The target is a thioesterase from Gammaproteobacteria.

Target sequence: MDHIILNTRVAPEWVDYNGHMNDAEYARVFSYAVDAFWEAIGLDEAARDATGVTTFTLESHICFLAECPEAEPLTVKLAILDRDAKRFHLFFALYRADDTLAATSEQMLMAIDRETHRATAFPEAVASAADRYGHRNPSAWPPQAGRTIGIRRR

Starting minibinder sequence: SDMEVRTTSRFNGKKLIIMIQVNYNGEFFTFVKSLKGTPEDFKDPKKLRKAVKEALEIVEDVLGKEVKAGYMTEEELEEVKREVFSFFGLEPD

Predicted structure:
């Protein structure tokens, strides 16, 4: 089940010369959504300092599906596609106010020990909090998840 | 009801980024506002107040619908606003 993780609005400085949100700003909005996710499951600055755990983005795949004009209200929804002790496989969907799906971001994120720079487990409390968002059955993944870049030919 | 409001702010170049998160009975509402300006610009309390009010526009739009639907009270929405102003050392209007 998709959960609203971020609400924002297209800022004037996000807009290019054609009056629409620049493609780089989509990635920035998804970065804010990732930050909101960490905060929501208790991996905030205090928890990172206390445990020595931080995070790395290993992969990101963005589909751009519709333009977003200046001042457009934006909603980002989150689905957890999968996880293990050290990694989150996340899917973000960006919607305009009229419920148009404007972009998606599929991401692989890893917990990293700040001192050793090696993969580590997420704190148990954080992992437990994340389970409240559920995991999607692979048969129910959105069509943009696991998508290969390529020219479709008939 | 159980409600927690968390506010953060930071500068990224000449942008003020305000993030507001409301945990309302276990449901999270997170809002981000990006505004032009430098730390020096926002030392002026009038400019800071305006920035906070702009950040609260999307909060009021979204949570105002929760109030109209009966899921949140007007008093709770006003408390969210008060907590955000308080984070910035401001009195609400």
């Amino acid at each position: 089940m998709d959960h609203i993780i971020l609400n924002t609005r297209v800022a004037p400085e996000w807009v290019d010369y054609n009056g629409h949100m620049n493609d780089a700003e989509y990635a920035r909005v998804f970065s804010y959504a990732v930050d909101a996710f960490w905060e929501a499951i208790g991996l905030d600055e205090a928890a990172r300092d206390a445990t020595g755990v931080t995070t790395f983005t290993l992969e990101s795949h963005i589909c751009f599906l519709a333009e977003c004009p200046e001042a457009e209200p934006l909603t980002v929804k989150l689905a957890i596609l999968d996880r293990d002790a050290k990694r989150f496989h996340l899917f973000f969907a960006l919607y305009r106010a009229d419920d148009t799906l404007a972009a998606t971001s599929e991401q692989m994120l890893m917990a990293i020990d700040r001192e050793t720079h090696r993969a580590t487990a997420f704190p148990e409390a954080v992992a437990s909090a994340a389970d409240r968002y559920g995991h999607r059955n692979p048969s129910a993944w959105p069509p943009q998840a696991g998508r290969t870049i390529g020219i479709r030919r008939r | 009801s159980d409600m927690e409001v968390r506010t953060t702010s930071r500068f990224n170049g000449k942008k003020l980024i305000i993030m507001i998160q409301v945990n309302y009975n276990g449901e999270f509402f997170t809002f981000v506002k990006s505004l032009k300006g430098t730390p020096e610009d926002f030392k002026d309390p009038k400019k800071l107040r305006k920035a906070v009010k702009e950040a609260l526009e999307i909060v009021e739009d979204v949570l105002g619908k929760e109030v109209k639907a009966g899921y949140m009270t007007e008093e709770e929405l006003e408390e969210v606003k008060r907590e955000v102003f308080s984070f910035f050392g401001l009195e609400p209007d």

All structures and binding effects are computed, not measured, and may be mistaken.

The first step makes two binder mutations, F28Y and I58S. F28 rests on target A40, while I58 only grazes target N7, T8 and R9. Compared with the parent sequence, the variant shows a predicted loss of affinity and is dropped. It has no reliable bound structure, so contacts cannot explain the loss.

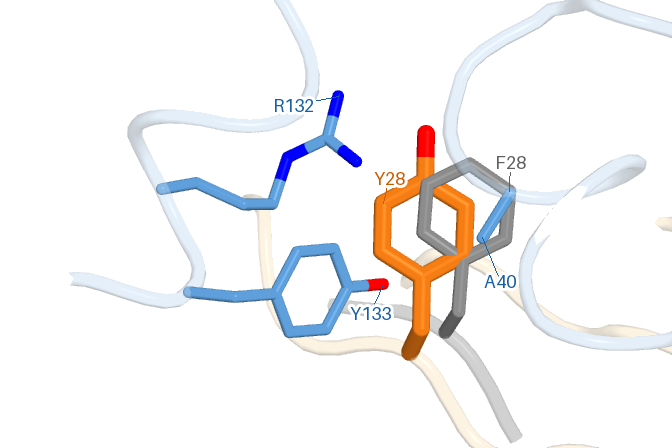
F28Y near target A40, R132 and Y133, with the old side chain gray, the new one orange and target residues blue. Dashes in these pictures mark polar contacts in a single prediction; some don't hold up in repeat predictions, and the text doesn't count them.

The next step pairs Q21F with F28I. Q21, on the binder's second strand, scarcely reaches target A36, E39 and A40, and F28, on the third, lies against A40. The predicted verdict is strongly favorable, and the variant becomes the parent sequence. I28 keeps the A40 contact and F21 packs against E39, while binder K15, M19 and L35 gain contacts with target E25, D35 and E13, respectively. Phenylalanine may cover the target helix better than glutamine, although neither mutation is tested alone.

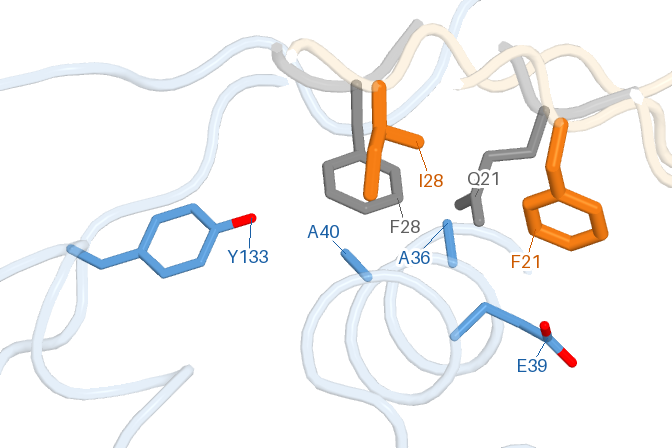
Q21F and F28I beside target A36, E39 and A40.

I17L and T30E follow. I17 touches target Y32, and T30 meets target A36 while its backbone hydrogen-bonds to target N7. This variant shows greatly reduced predicted binding and is discarded. No credible pose emerges, perhaps because glutamate brings a charge against the nonpolar surface around target L6 and A36.

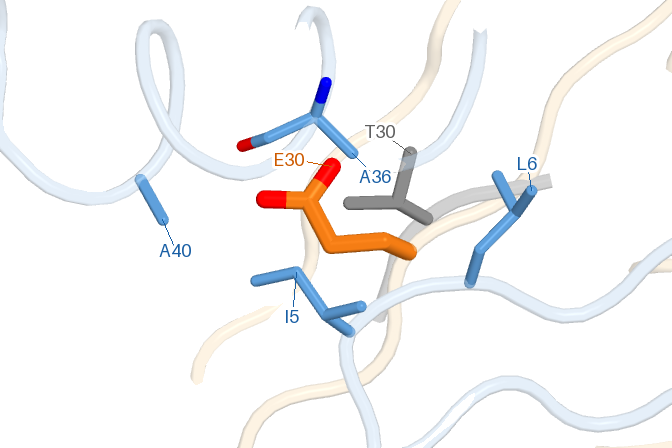
T30E among target I5, L6, A36 and A40.

R6F and V32R replace an arginine that forms salt bridges with target E39 and D44, and a valine nestled among target L6, T8 and Y32. Were the binder to take on both, the expected result would be a large loss of binding, so neither is kept. The complex is uncertain, but forfeited charge pairing and crowding at the valine site are both plausible causes.

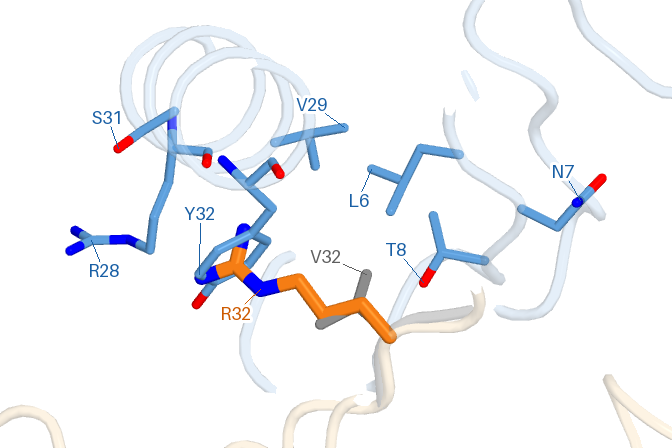
V32R superimposed on the parent pose, with target L6, T8 and Y32.

F31L and S34R alter the third strand, where F31 lies against target N7 and S34 hydrogen-bonds to target E13 and W14. Relative to the parent sequence, which is retained, computed affinity falls sharply. The variant cannot be placed reliably. Arginine may be too long for the serine's site, though losing the aromatic ring could also matter.

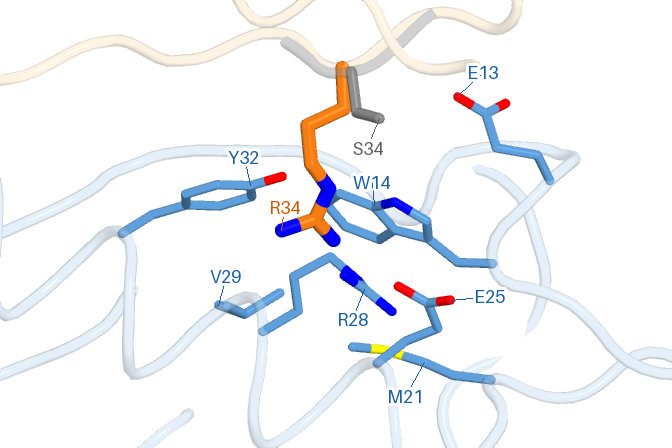
S34R superimposed on the parent pose, with target E13, W14 and R28.

K15R comes with I28F, a return to the starting residue. K15 pairs with target E25 close to the like charge of target R28, and I28 touches target A40. The modelled verdict is favorable, and both mutations are carried forward. R15 keeps the same charged neighbors and adds packing on target E13, F28 reaches target R132 as well as A40, and binder M19 now meets target Y32. Either larger side chain may help by covering more surface.

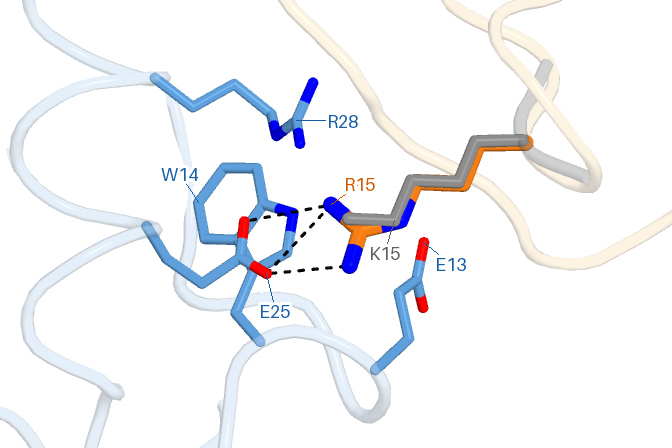
K15R beside target E13, E25 and R28.

V32Y and D61L change the valine enclosed by target L6, T8 and Y32 and a helical aspartate that just brushes target R9. The variant shows much weaker predicted binding and is set aside. No dependable structure results. Since D61 is peripheral, the bulk of tyrosine is the likelier cause.

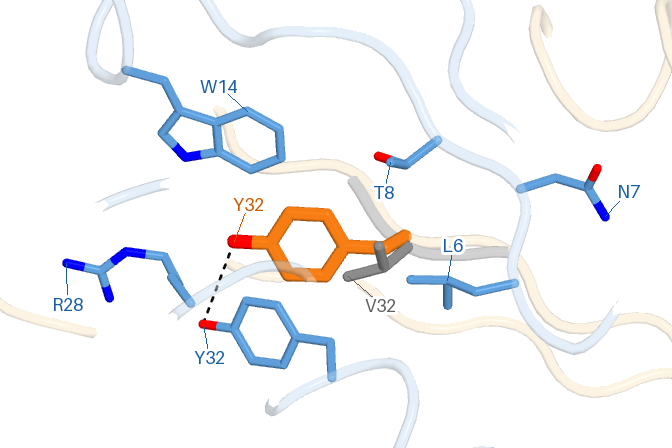
V32Y among target L6, T8, W14 and Y32.

R15S and F21W act on the second strand, where R15 engages target E13 and E25 and F21 covers target E39. Adopting them would, by prediction, weaken binding, so the parent sequence stands. W21 still meets E39, and S15 hydrogen-bonds to E13, but the E25 salt bridge disappears. Hydrogen bonds from binder S34 to target W14 and binder L35 to target E13 also go, and these losses probably outweigh the gains.

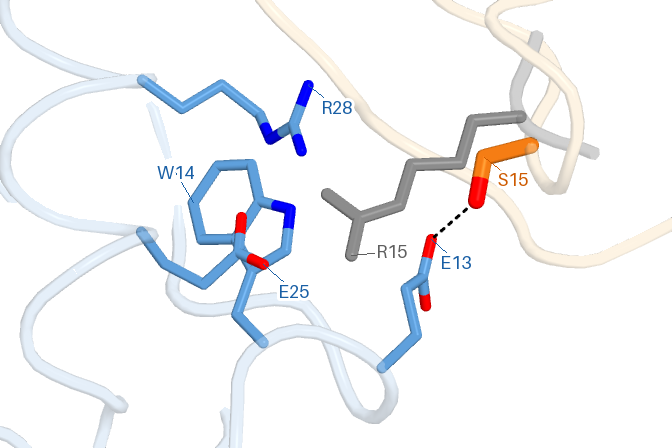
R15S beside target E13, W14 and E25.

F21R and V32Q put polar side chains in place of the ring on target E39 and the valine among target L6, T8 and Y32. Against the parent sequence, the variant shows a large computed loss of affinity and is rejected. Yet R21 forms a salt bridge with E39, and Q32 adds a hydrogen bond to T8 and touches target W14, although binder M19 leaves target D35. The new polar bonds may not repay the cost of stripping water from these groups.

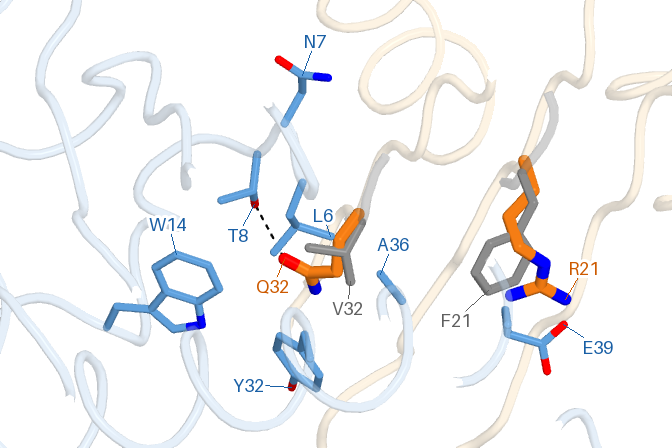
F21R and V32Q with target L6, T8, Y32 and E39.

The next step combines R15K and S34E. R15 contacts target E13 and E25, and S34 bonds to target E13 and W14. The predicted verdict is unfavorable, and neither mutation is retained. E34 forms a salt bridge with target R28 and hydrogen bonds with target W14 and Y32. However, K15 engages neither E13 nor E25, and binder L35 and K36 lose their backbone hydrogen bonds to E13. The hold on E13 may be worth more than the new contacts.

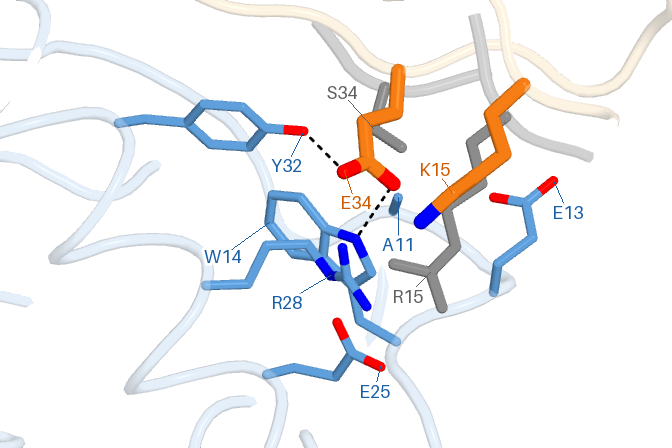
R15K and S34E with target E13, W14, E25 and R28.

I17R and F28Y modify the isoleucine on target Y32 and the ring on target A40 and R132. The variant shows severely reduced modelled binding and is dropped. R17 stays on Y32 and pairs with target D35, but Y28 loses A40, binder M19 shifts from Y32 to target A36, and binder S34 loses its hydrogen bond to target W14. Added polarity seems to disturb the hydrophobic packing.

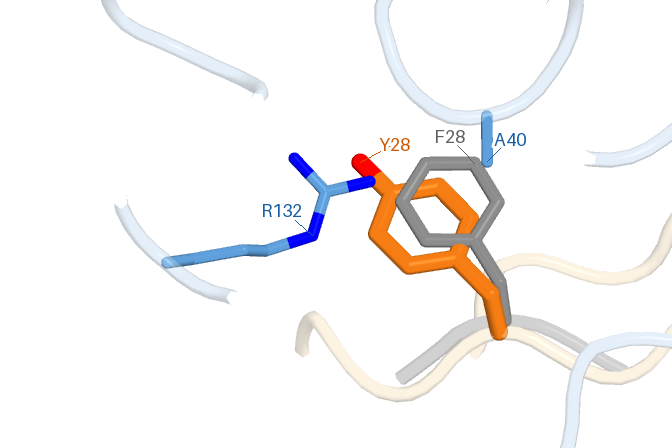
F28Y beside target A40 and R132.

F21N and F31E replace the rings lying on target E39 and N7, respectively. Were the binder to accept both, predicted binding would fall steeply, so the parent sequence is unchanged. The pose is unresolved, but the loss of two broad nonpolar surfaces is a reasonable explanation.

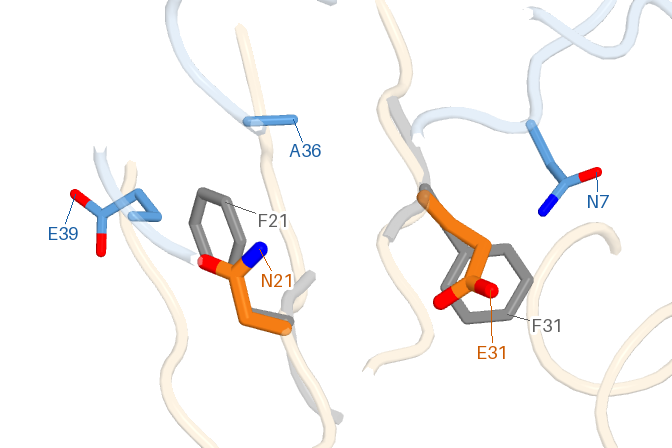
F21N and F31E with target N7, A36 and E39.

L35A and K36E affect residues that both make backbone hydrogen bonds to target E13. Compared with the parent sequence, predicted affinity is about the same, and the pair is not adopted. Both bonds persist, E36 packs against the like-charged E13, and binder E57 gains a salt bridge with target R9. These positions probably tolerate change because their bonds depend little on the side chain.

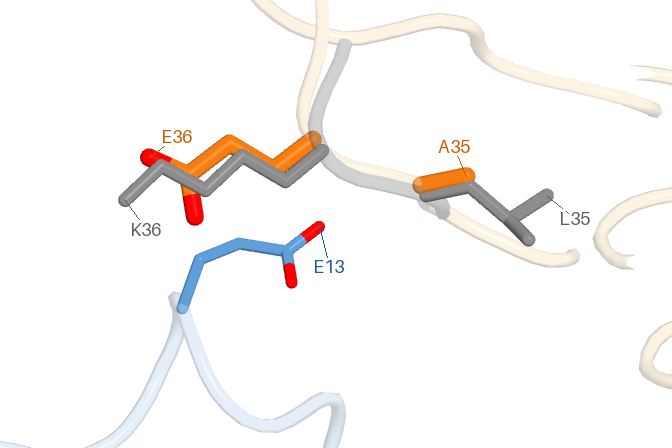
L35A and K36E beside target E13.

R6K and T30A shorten two side chains. R6 pairs with target E39 and D44, while T30 sits against target L6 and A36 and bonds to the backbone of target N7. The computed verdict is favorable, and this variant becomes the parent sequence. K6 keeps both salt bridges and packs on E39. A30 retains L6 and N7 but releases A36, which binder F21 and F28 now touch, with F28 also reaching target I5. Alanine may let the rings settle closer, although its effect cannot be separated from that of lysine.

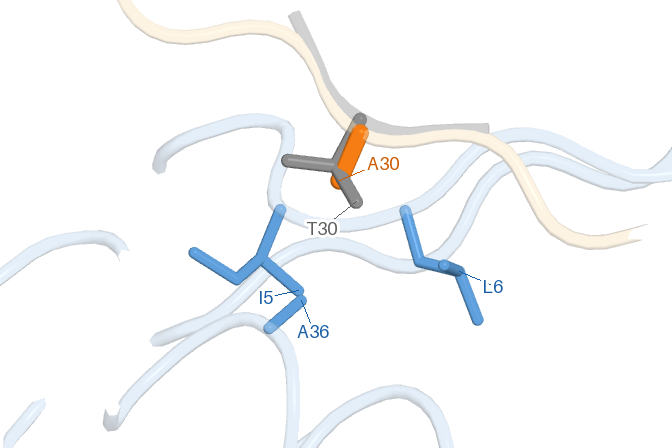
T30A beside target I5, L6 and A36.

A30E and V62S change the alanine that contacts target L6 and N7 and a helical valine that also touches N7. The variant shows far weaker predicted binding and is discarded. It has no trustworthy pose. As with T30E, glutamate probably suits this tight, nonpolar site poorly, though V62S may contribute.

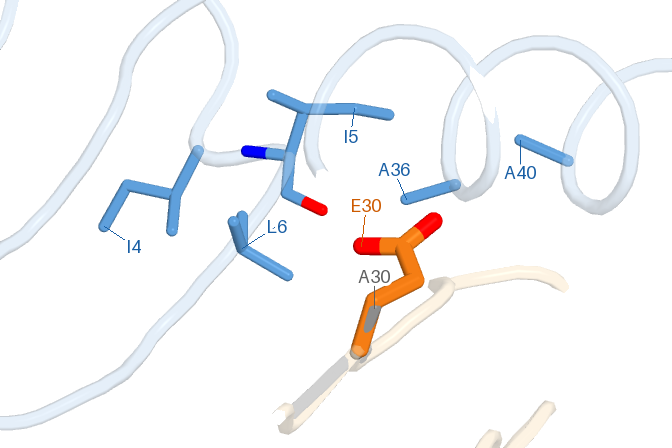
A30E superimposed on the parent pose, with target L6, A36 and A40.

The highest-ranked design carries R6K, K15R, Q21F and T30A. Its interface is modelled with confidence, and it is predicted to bind far better than the starting sequence.

Its sequence: SDMEVKTTSRFNGKRLIIMIFVNYNGEFFAFVKSLKGTPEDFKDPKKLRKAVKEALEIVEDVLGKEVKAGYMTEEELEEVKREVFSFFGLEPD

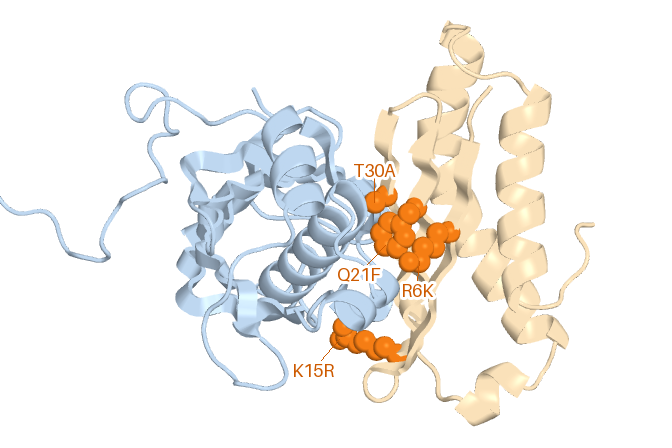
The final complex, with the target pale blue, the binder pale orange and side chains that differ from the start as orange spheres.

The predictions favor a binder whose third strand pairs with the target strand at N7, through the backbone of binder positions 30 and 32, while nonpolar side chains cover the target helix from Y32 to A40. On the binder, this means a small residue at 30, a compact valine at 32, I17 and M19 against target Y32, and phenylalanine at 21, 28 and 31, with isoleucine also accommodated at 28. Around this core, they favor lysine or arginine at 6 for target E39 and D44, arginine at 15 for target E13 and E25, and serine at 34 for target E13 and W14. Binder positions 35 and 36 appear more permissive.

Because the mutations come in pairs, single-position preferences remain inferences. The predictions nevertheless argue against glutamate at 30, bulky or polar residues at 32, polar residues at 21, tyrosine at 28 and long charged residues at 34, even where the substitution offers an extra salt bridge or hydrogen bond.